Student: The binder covers a helical, largely nonpolar patch on the DUF559 domain-containing protein from Rothia aerolata.

The target sequence is: MSAKAESPGESLTRAVLINMGVKFIEQYPVYVGYRGYRVDFYLPDYNIIIEFDGDIKYSQFGNQTDVEQNERYREKVLQNAGFLVYRTSWNKVLFSPAQVEAEIWNLIKNAPRRMG

The starting binder is: SFEGLIEALSPDTKELVAKVGQVVKNNPEASPREMKNAANRTRLVSPEMAVVADKIVGEGRSQGKSDDEIQELFREFFLKAYEMSQ

Co-folded model of the target and the binder:
């Protein structure tokens, strides 16, 4: 059982979204067929999922590869369901928060249904 | 000392600064501006880091350090936090 408190990386990502002034929902449940996912942030006006990839891969020989394959599968499932998926990282939210904001705005600008 | 500041932090904040230190170690060419950004980001999510950061800035300024030299103090602080977490 994990603590209910969000990770520091998710908190840093929330701060970007708050600064942008966009509407978002945290820990949003998404269902694709029988699979249920809980995504870090969902922007309902744009059908965008935002995930913080804060974990450092711990093993180059097995666990890291398995984690990466699972993350790619998850992303593919969500994209095939019609979501735009944006992923951030520790490096970006620490060193380049303005870049994170710009990248999300670019995704919003190109969102097909909500932006016109 | 940086060790004393780090030892006094809560477990959650120790985890935060150690993670930042890992990122800093993996990015040795991070500029003073990028280090300033990182330090500011930790203040946003940890009230303890607001206090620590103020102390580091205040002591640096009392010693006549430039802004860039102060950002180097933050680099050293974060690297020490990562080192202590190993």
């Amino acid at each position: 059982m994990s603590a209910k408190a969000e990770s520091p990386g998710e908190s840093l990502t929330r701060a970007v979204l708050i600064n942008m002034g966009v509407k978002f929902i945290e820990q949003y449940p998404v269902y694709v067929g029988y699979r249920g996912y809980r995504v870090d942030f969902y922007l309902p006006d744009y059908n965008i999922i935002i995930e913080f990839d804060g974990d450092i891969k711990y093993s180059q020989f097995g666990n890291q590869t398995d984690v990466e394959q699972n993350e790619r599968y998850r992303e593919k499932v969500l994209q095939n369901a019609g979501f735009l998926v944006y992923r951030t990282s520790w490096n970006k939210v620490l060193f380049s928060p303005a870049q994170v904001e710009a990248e999300i705005w670019n995704l919003i600008k190109n969102a097909p249904r909500r932006m016109g | 000392s940086f060790e004393g500041l780090i030892e006094a932090l809560s477990p959650d904040t120790k985890e935060l600064v150690a993670k930042v230190g890992q990122v800093v170690k993996n990015n040795p060419e991070a500029s003073p501006r990028e280090m300033k950004n990182a330090a500011n980001r930790t203040r946003l999510v940890s009230p303890e880091m607001a206090v620590v950061a103020d102390k580091i800035v205040g002591e640096g300024r009392s010693q006549g350090k430039s802004d860039d030299e102060i950002q180097e103090l933050f680099r050293e602080f974060f690297l020490k936090a990562y080192e202590m977490s190993q």

How do the two meet?

Tutor: The binder's second and third helices, with the loop between them, lie against target W90, L94 and F95 and extend to target P8, S11 and L12. Every structure and binding effect here is computed, not measured. Each mutant is compared with the parent sequence, meaning the best design so far.

Student: Suppose the binder acquires V to T at position 23. Which way does binding move?

Tutor: Downward, by prediction. V23, in the second helix, sits against target W90, L94 and F95, whereas the mutant has no reliable pose. Threonine has nearly valine's shape, so its hydroxyl is probably unwelcome among these nonpolar groups.

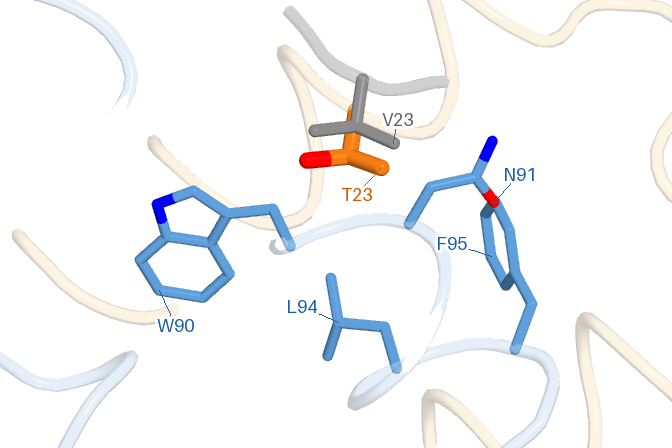
V to T at position 23 near target W90, L94 and F95, with the old side chain gray, the new one orange and target residues blue. The close-ups each come from a single predicted structure, whose polar contacts are dashed; some don't hold up in repeat predictions, and the text doesn't count them.

Student: Does L to Q at position 44 gain or lose affinity?

Tutor: It gains a great deal of predicted affinity. In the third helix, L44 only grazes target A15, and Q44 only grazes target N19, so the contacts don't explain the gain. A polar residue may simply suit this edge better. This mutant becomes the parent sequence.

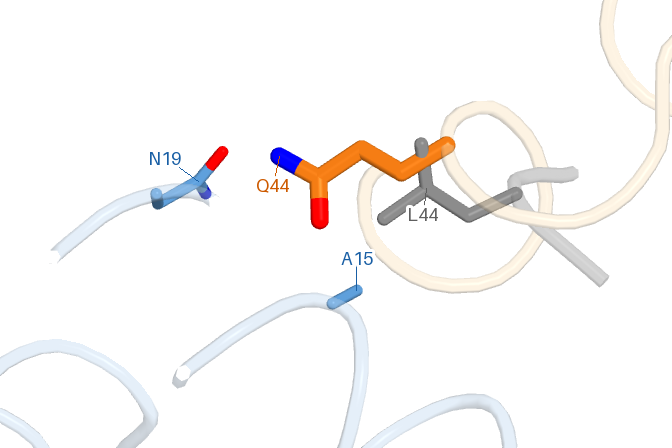
L to Q at position 44, beside target A15 and N19.

Student: Would K to G at position 19 loosen the binder's grip?

Tutor: Yes, its modelled grip loosens. Binder K19 rests on target W90, which glycine hardly reaches. Binder L16 picks up target L12, but other contacts go, including the backbone hydrogen bond from binder A38 to target L94. Glycine probably both uncovers the ring and destabilizes the second helix.

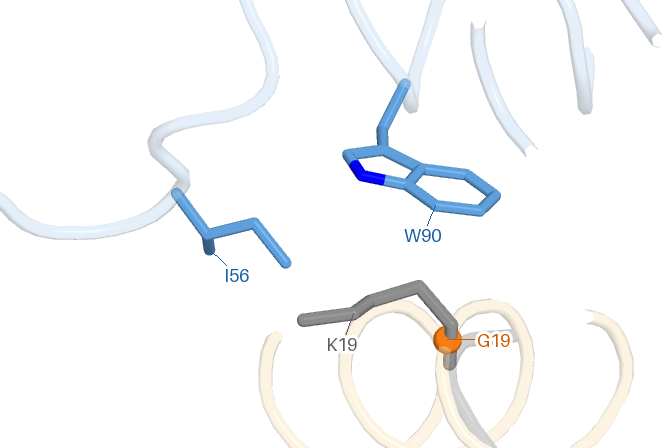
K to G at position 19, near target I56 and W90.

Student: Would I regret ordering N to H at position 27?

Tutor: Probably, as predicted binding gets worse. N27, in the binder's loop, hydrogen-bonds to target N91 and lies against target F95. Histidine touches both but loses the bond, which suggests the amide's geometry matters.

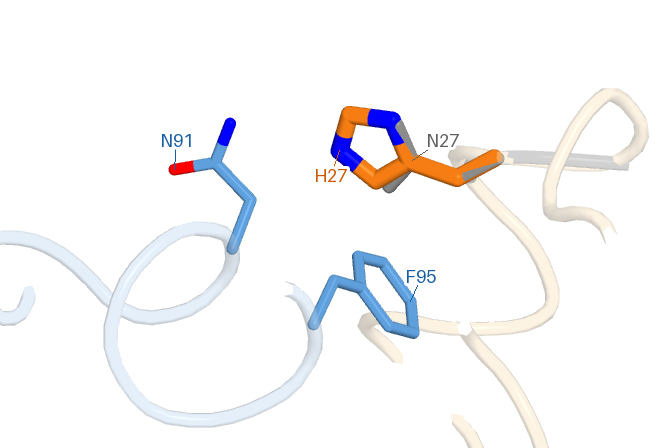
N to H at position 27, with target N91 and F95.

Student: Where does binding go with A to M at position 30?

Tutor: Sharply downward, the prediction says. A30, also in the loop, sets its methyl against target F95, and with methionine no dependable pose emerges. There is likely too little room for a long side chain.

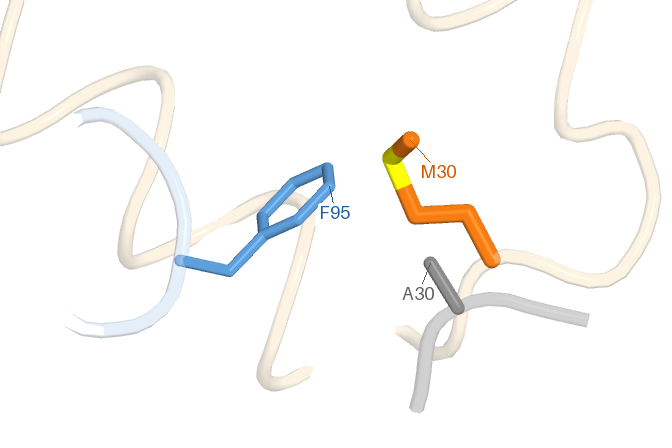
A to M at position 30, next to target F95.

Student: Is V to I at position 20 a gain or a loss?

Tutor: A loss in computed affinity. Both side chains meet target L94 from the second helix, so the contacts offer no explanation. The extra carbon may crowd an already snug fit.

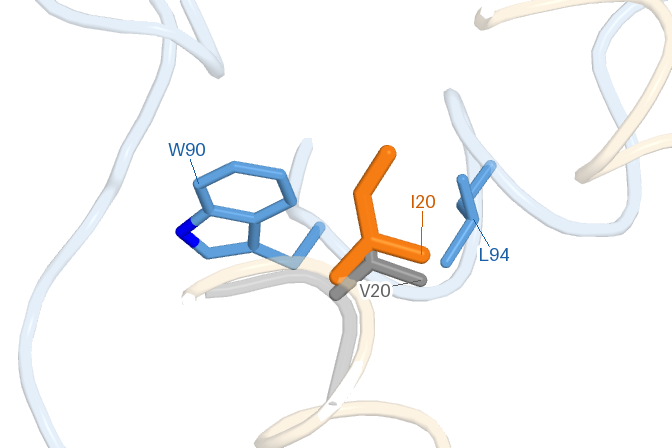
V to I at position 20, near target W90 and L94.

Student: With R to M at position 41, does the hold weaken?

Tutor: No, it is predicted to tighten greatly. R41, in the third helix, hydrogen-bonds to the backbone of target L12 and V93 and lies along target L94 and P97. Methionine gives up those bonds but nestles against target L12, L94 and P97, while binder Q44 gains a hydrogen bond to target N19. A flexible nonpolar chain plausibly suits this greasy spot better than a charge that must shed water. The parent sequence now carries both Q44 and M41.

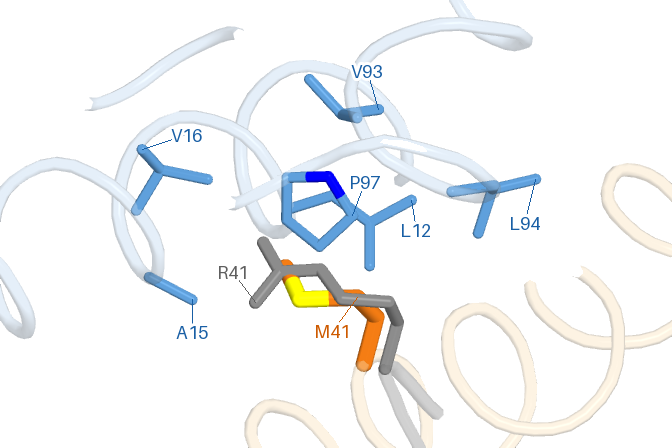
R to M at position 41, among target L12, V93, L94 and P97.

Student: Would V to Q at position 20 be an order to regret?

Tutor: Probably, since expected binding is far worse. Valine's contact with target L94 gives way to a complex that cannot be placed with confidence. Glutamine is longer and polar; together with the isoleucine result, that suggests a small nonpolar space.

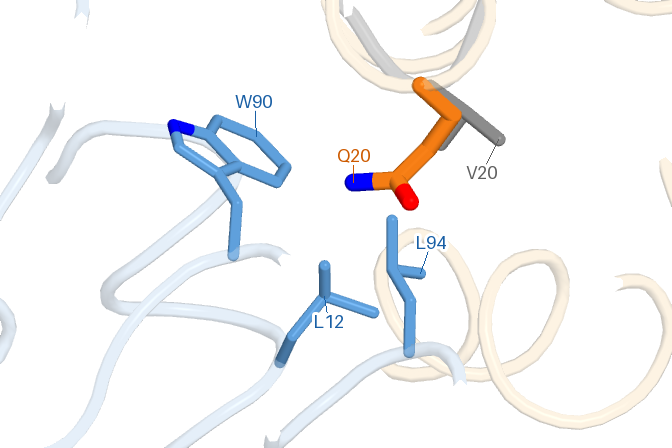
V to Q at position 20, laid onto the earlier design's pose, with target L12, W90 and L94.

Student: If the parent sequence takes E to I at position 15, which way does binding shift?

Tutor: Probably nowhere; the prediction stays flat. Glutamate and isoleucine both touch target P8 from the second helix, and the added nonpolar character brings no evident benefit. The parent sequence keeps E15.

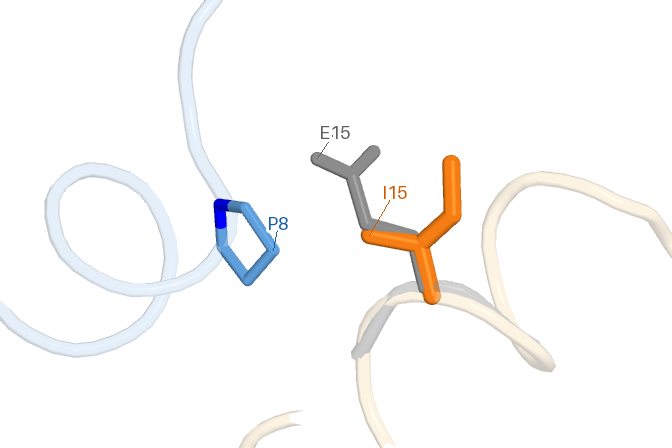
E to I at position 15, beside target P8.

Student: Does E to K at position 15 raise or lower affinity?

Tutor: Neither, as computed. Lysine keeps the contact with target P8. With negative, nonpolar and positive residues faring alike, charge seems unimportant here.

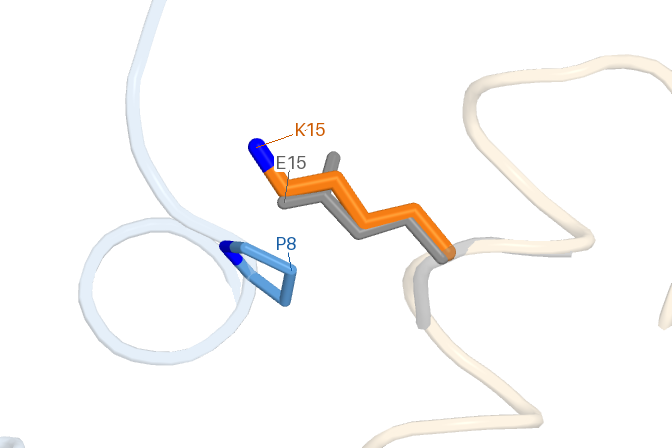
E to K at position 15, beside target P8.

Student: Would the grip slip with E to D at position 34?

Tutor: No, the predicted grip is about the same. Aspartate stays against target F95, as glutamate does, and binder M35 also comes into contact with that ring. This third-helix position tolerates a shorter acid, but E34 stays.

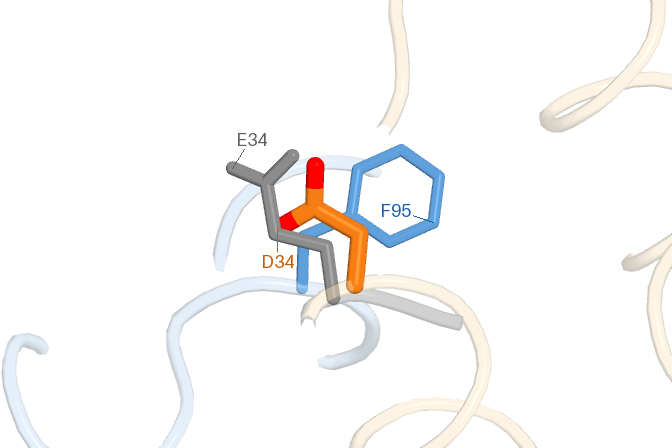
E to D at position 34, against target F95.

Student: Would I be sorry to order L to Q at position 16?

Tutor: Likely so; modelled binding weakens. L16, in the second helix, spans target P8 and L12. Glutamine retains only P8, and binder E15 loses its own contact with that proline. An amide is presumably a poor partner for the target's leucine.

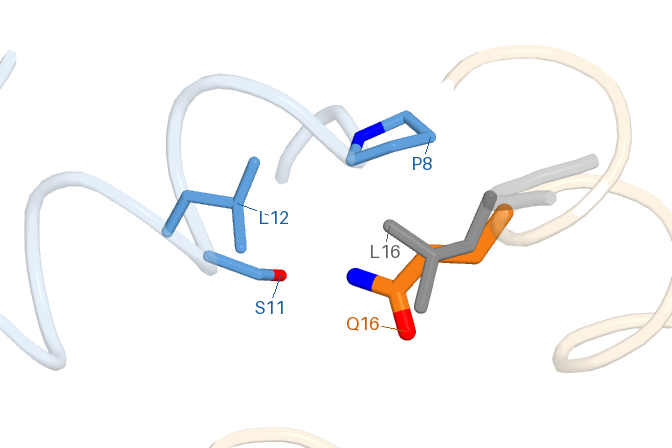
L to Q at position 16, near target P8, S11 and L12.

Student: Imagine E to V at position 34. Where does binding head?

Tutor: Downward, most likely, going by the prediction. Valine still touches target F95, so the contacts leave this unexplained. Since aspartate is tolerated, the acidic or polar character may matter more than length.

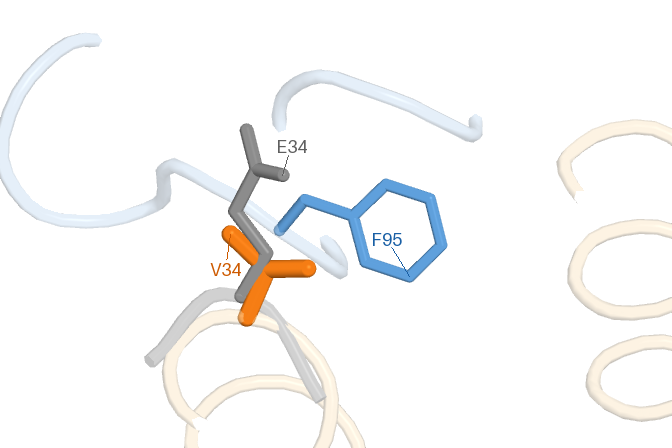
E to V at position 34, against target F95.

Student: Is affinity won or lost with V to W at position 23?

Tutor: Predicted affinity drops steeply. Valine fits among target W90, L94 and F95, but tryptophan yields no trustworthy pose. Its double ring is probably too bulky, so being hydrophobic is not enough.

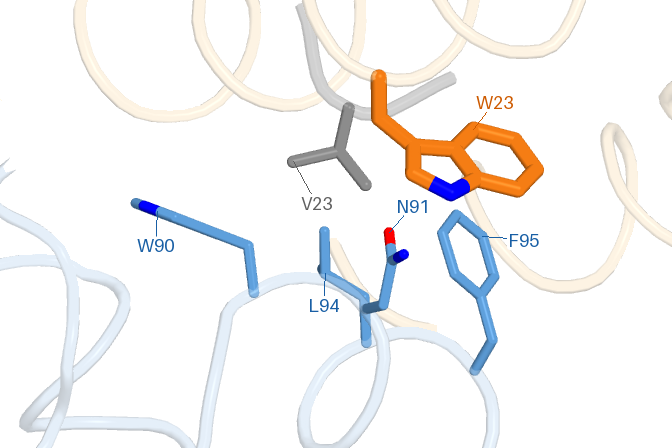
V to W at position 23, among target W90, N91, L94 and F95.

Student: Does L to A at position 16 relax the binder's hold?

Tutor: Yes, the computed hold slackens. Alanine keeps target P8 but misses L12. Binder E15 and Q22 lose target P8 and I56 respectively, and binder Q44 trades its bond to target N19 for contact with target A15. Both replacements for leucine lose L12, suggesting that nonpolar reach counts.

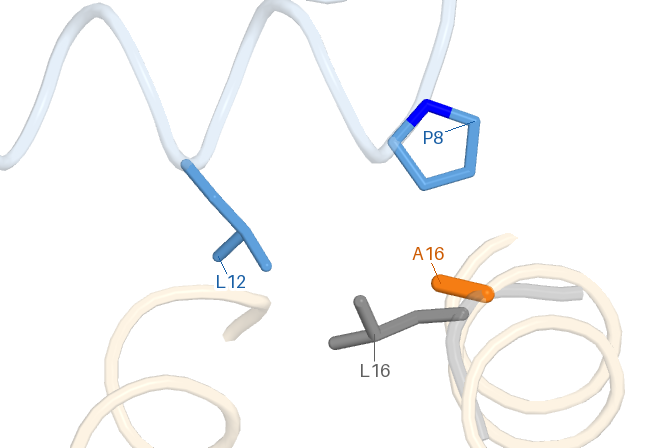
L to A at position 16, with target P8 and L12.

Student: Is Q to R at position 44 something I'd regret ordering?

Tutor: Not really; predicted binding is essentially unchanged. Arginine leans on target N19 without glutamine's hydrogen bond, so that bond looks dispensable and a long polar residue may be enough. The parent sequence retains Q44.

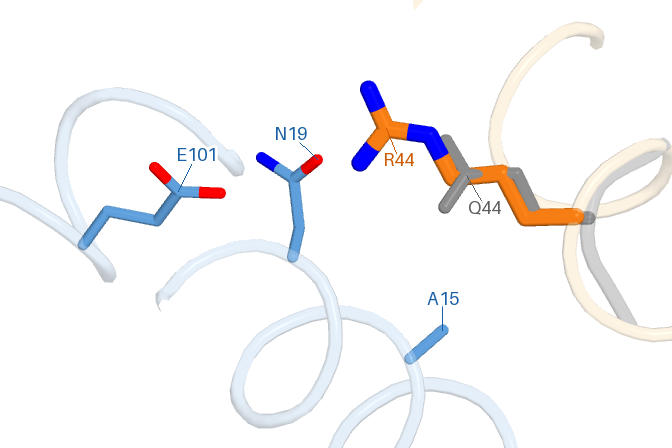
Q to R at position 44, near target A15, N19 and E101.

Student: Which direction does binding take with V to Y at position 23?

Tutor: Downward, as modelled. Tyrosine keeps target W90 but loses L94 and F95. Binder A30 also parts from target F95, and binder Q22 from target I56. The ring likely pushes the surfaces apart where valine lets them close.

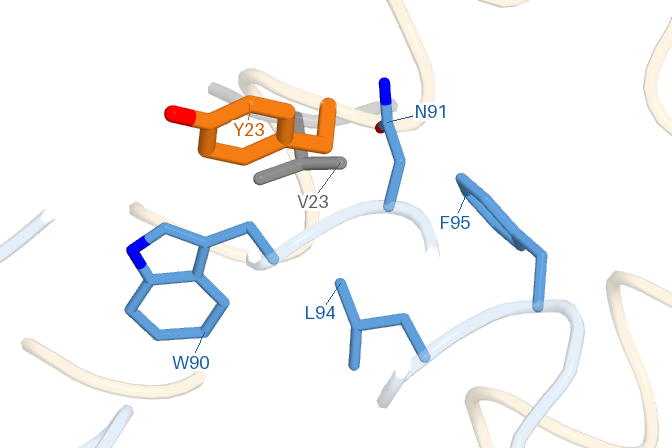
V to Y at position 23, among target W90, N91, L94 and F95.

Student: Does affinity rise or fall with Q to V at position 22?

Tutor: Neither, by prediction. Both residues touch target I56 from the second helix, a contact that seems undemanding about polarity. Q22 remains.

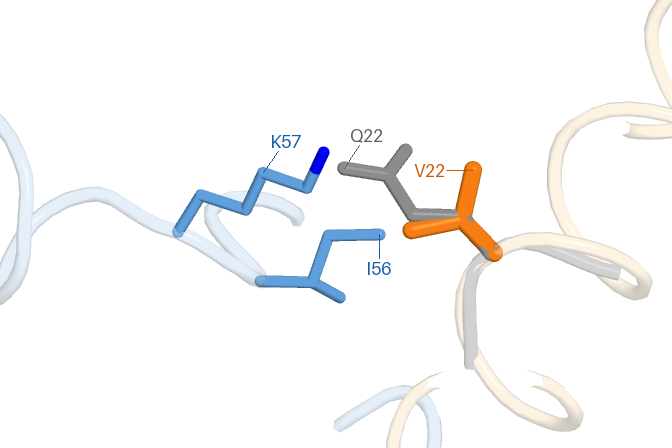
Q to V at position 22, near target I56 and K57.

Student: Would K to I at position 19 cost the binder any grip?

Tutor: No, the expected grip holds about level. Binder K19 lies on target I56 and W90; isoleucine keeps only W90, while binder V24 gains target F95. Set beside glycine, this suggests that covering W90 matters more than the charge. K19 stays.

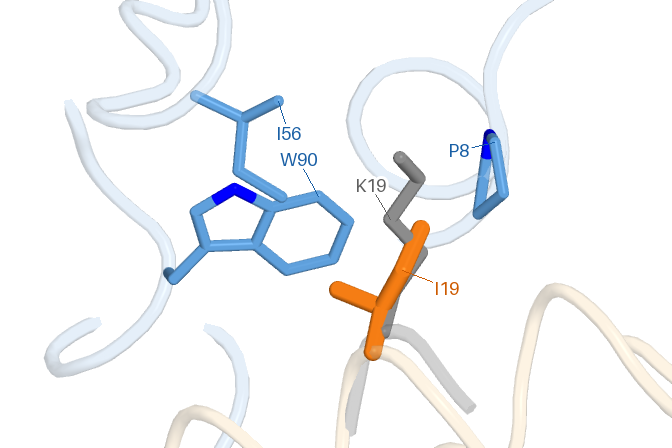
K to I at position 19, near target P8, I56 and W90.

Student: Which design comes out best overall?

Tutor: The one with L to Q at position 44 and R to M at position 41. It has a confidently modelled interface and is predicted to bind far better than the starting binder.

Its sequence is: SFEGLIEALSPDTKELVAKVGQVVKNNPEASPREMKNAANMTRQVSPEMAVVADKIVGEGRSQGKSDDEIQELFREFFLKAYEMSQ

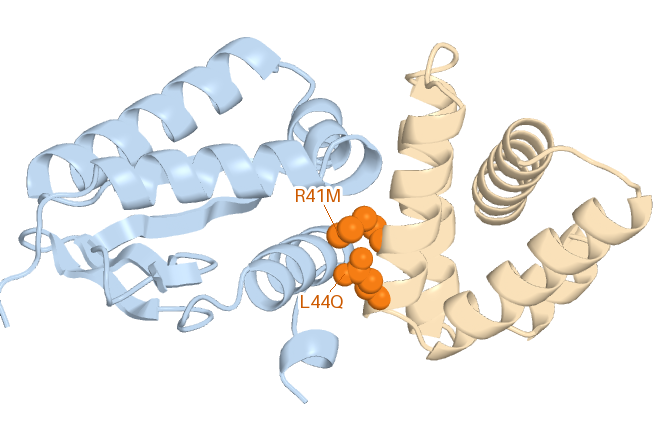
The whole final complex, with the target pale blue, the binder pale orange and the side chains that differ from the start as orange spheres.

Student: So what does this target want from a binder?

Tutor: The predictions favor small nonpolar residues against target W90, L94 and F95: valine at binder positions 20 and 23, and alanine at 30. They favor longer nonpolar chains around target L12, with leucine at binder position 16 and methionine at 41, plus a side chain at 19 that covers target W90.

Among the binder's polar positions, they favor asparagine at 27 for its bond to target N91, an acid at 34, and glutamine or arginine at 44, beside target N19. Binder N37 and A38 bond to the backbone of target F95 and L94, and binder V45 meets target S11 and L12, though no mutant tests those three. Binder positions 15 and 22 look permissive.

The things to avoid in the binder, by these predictions, are extra bulk at 20, 23 or 30, polar groups at 16, 20 or 23, alanine at 16, glycine at 19, histidine at 27 and valine at 34.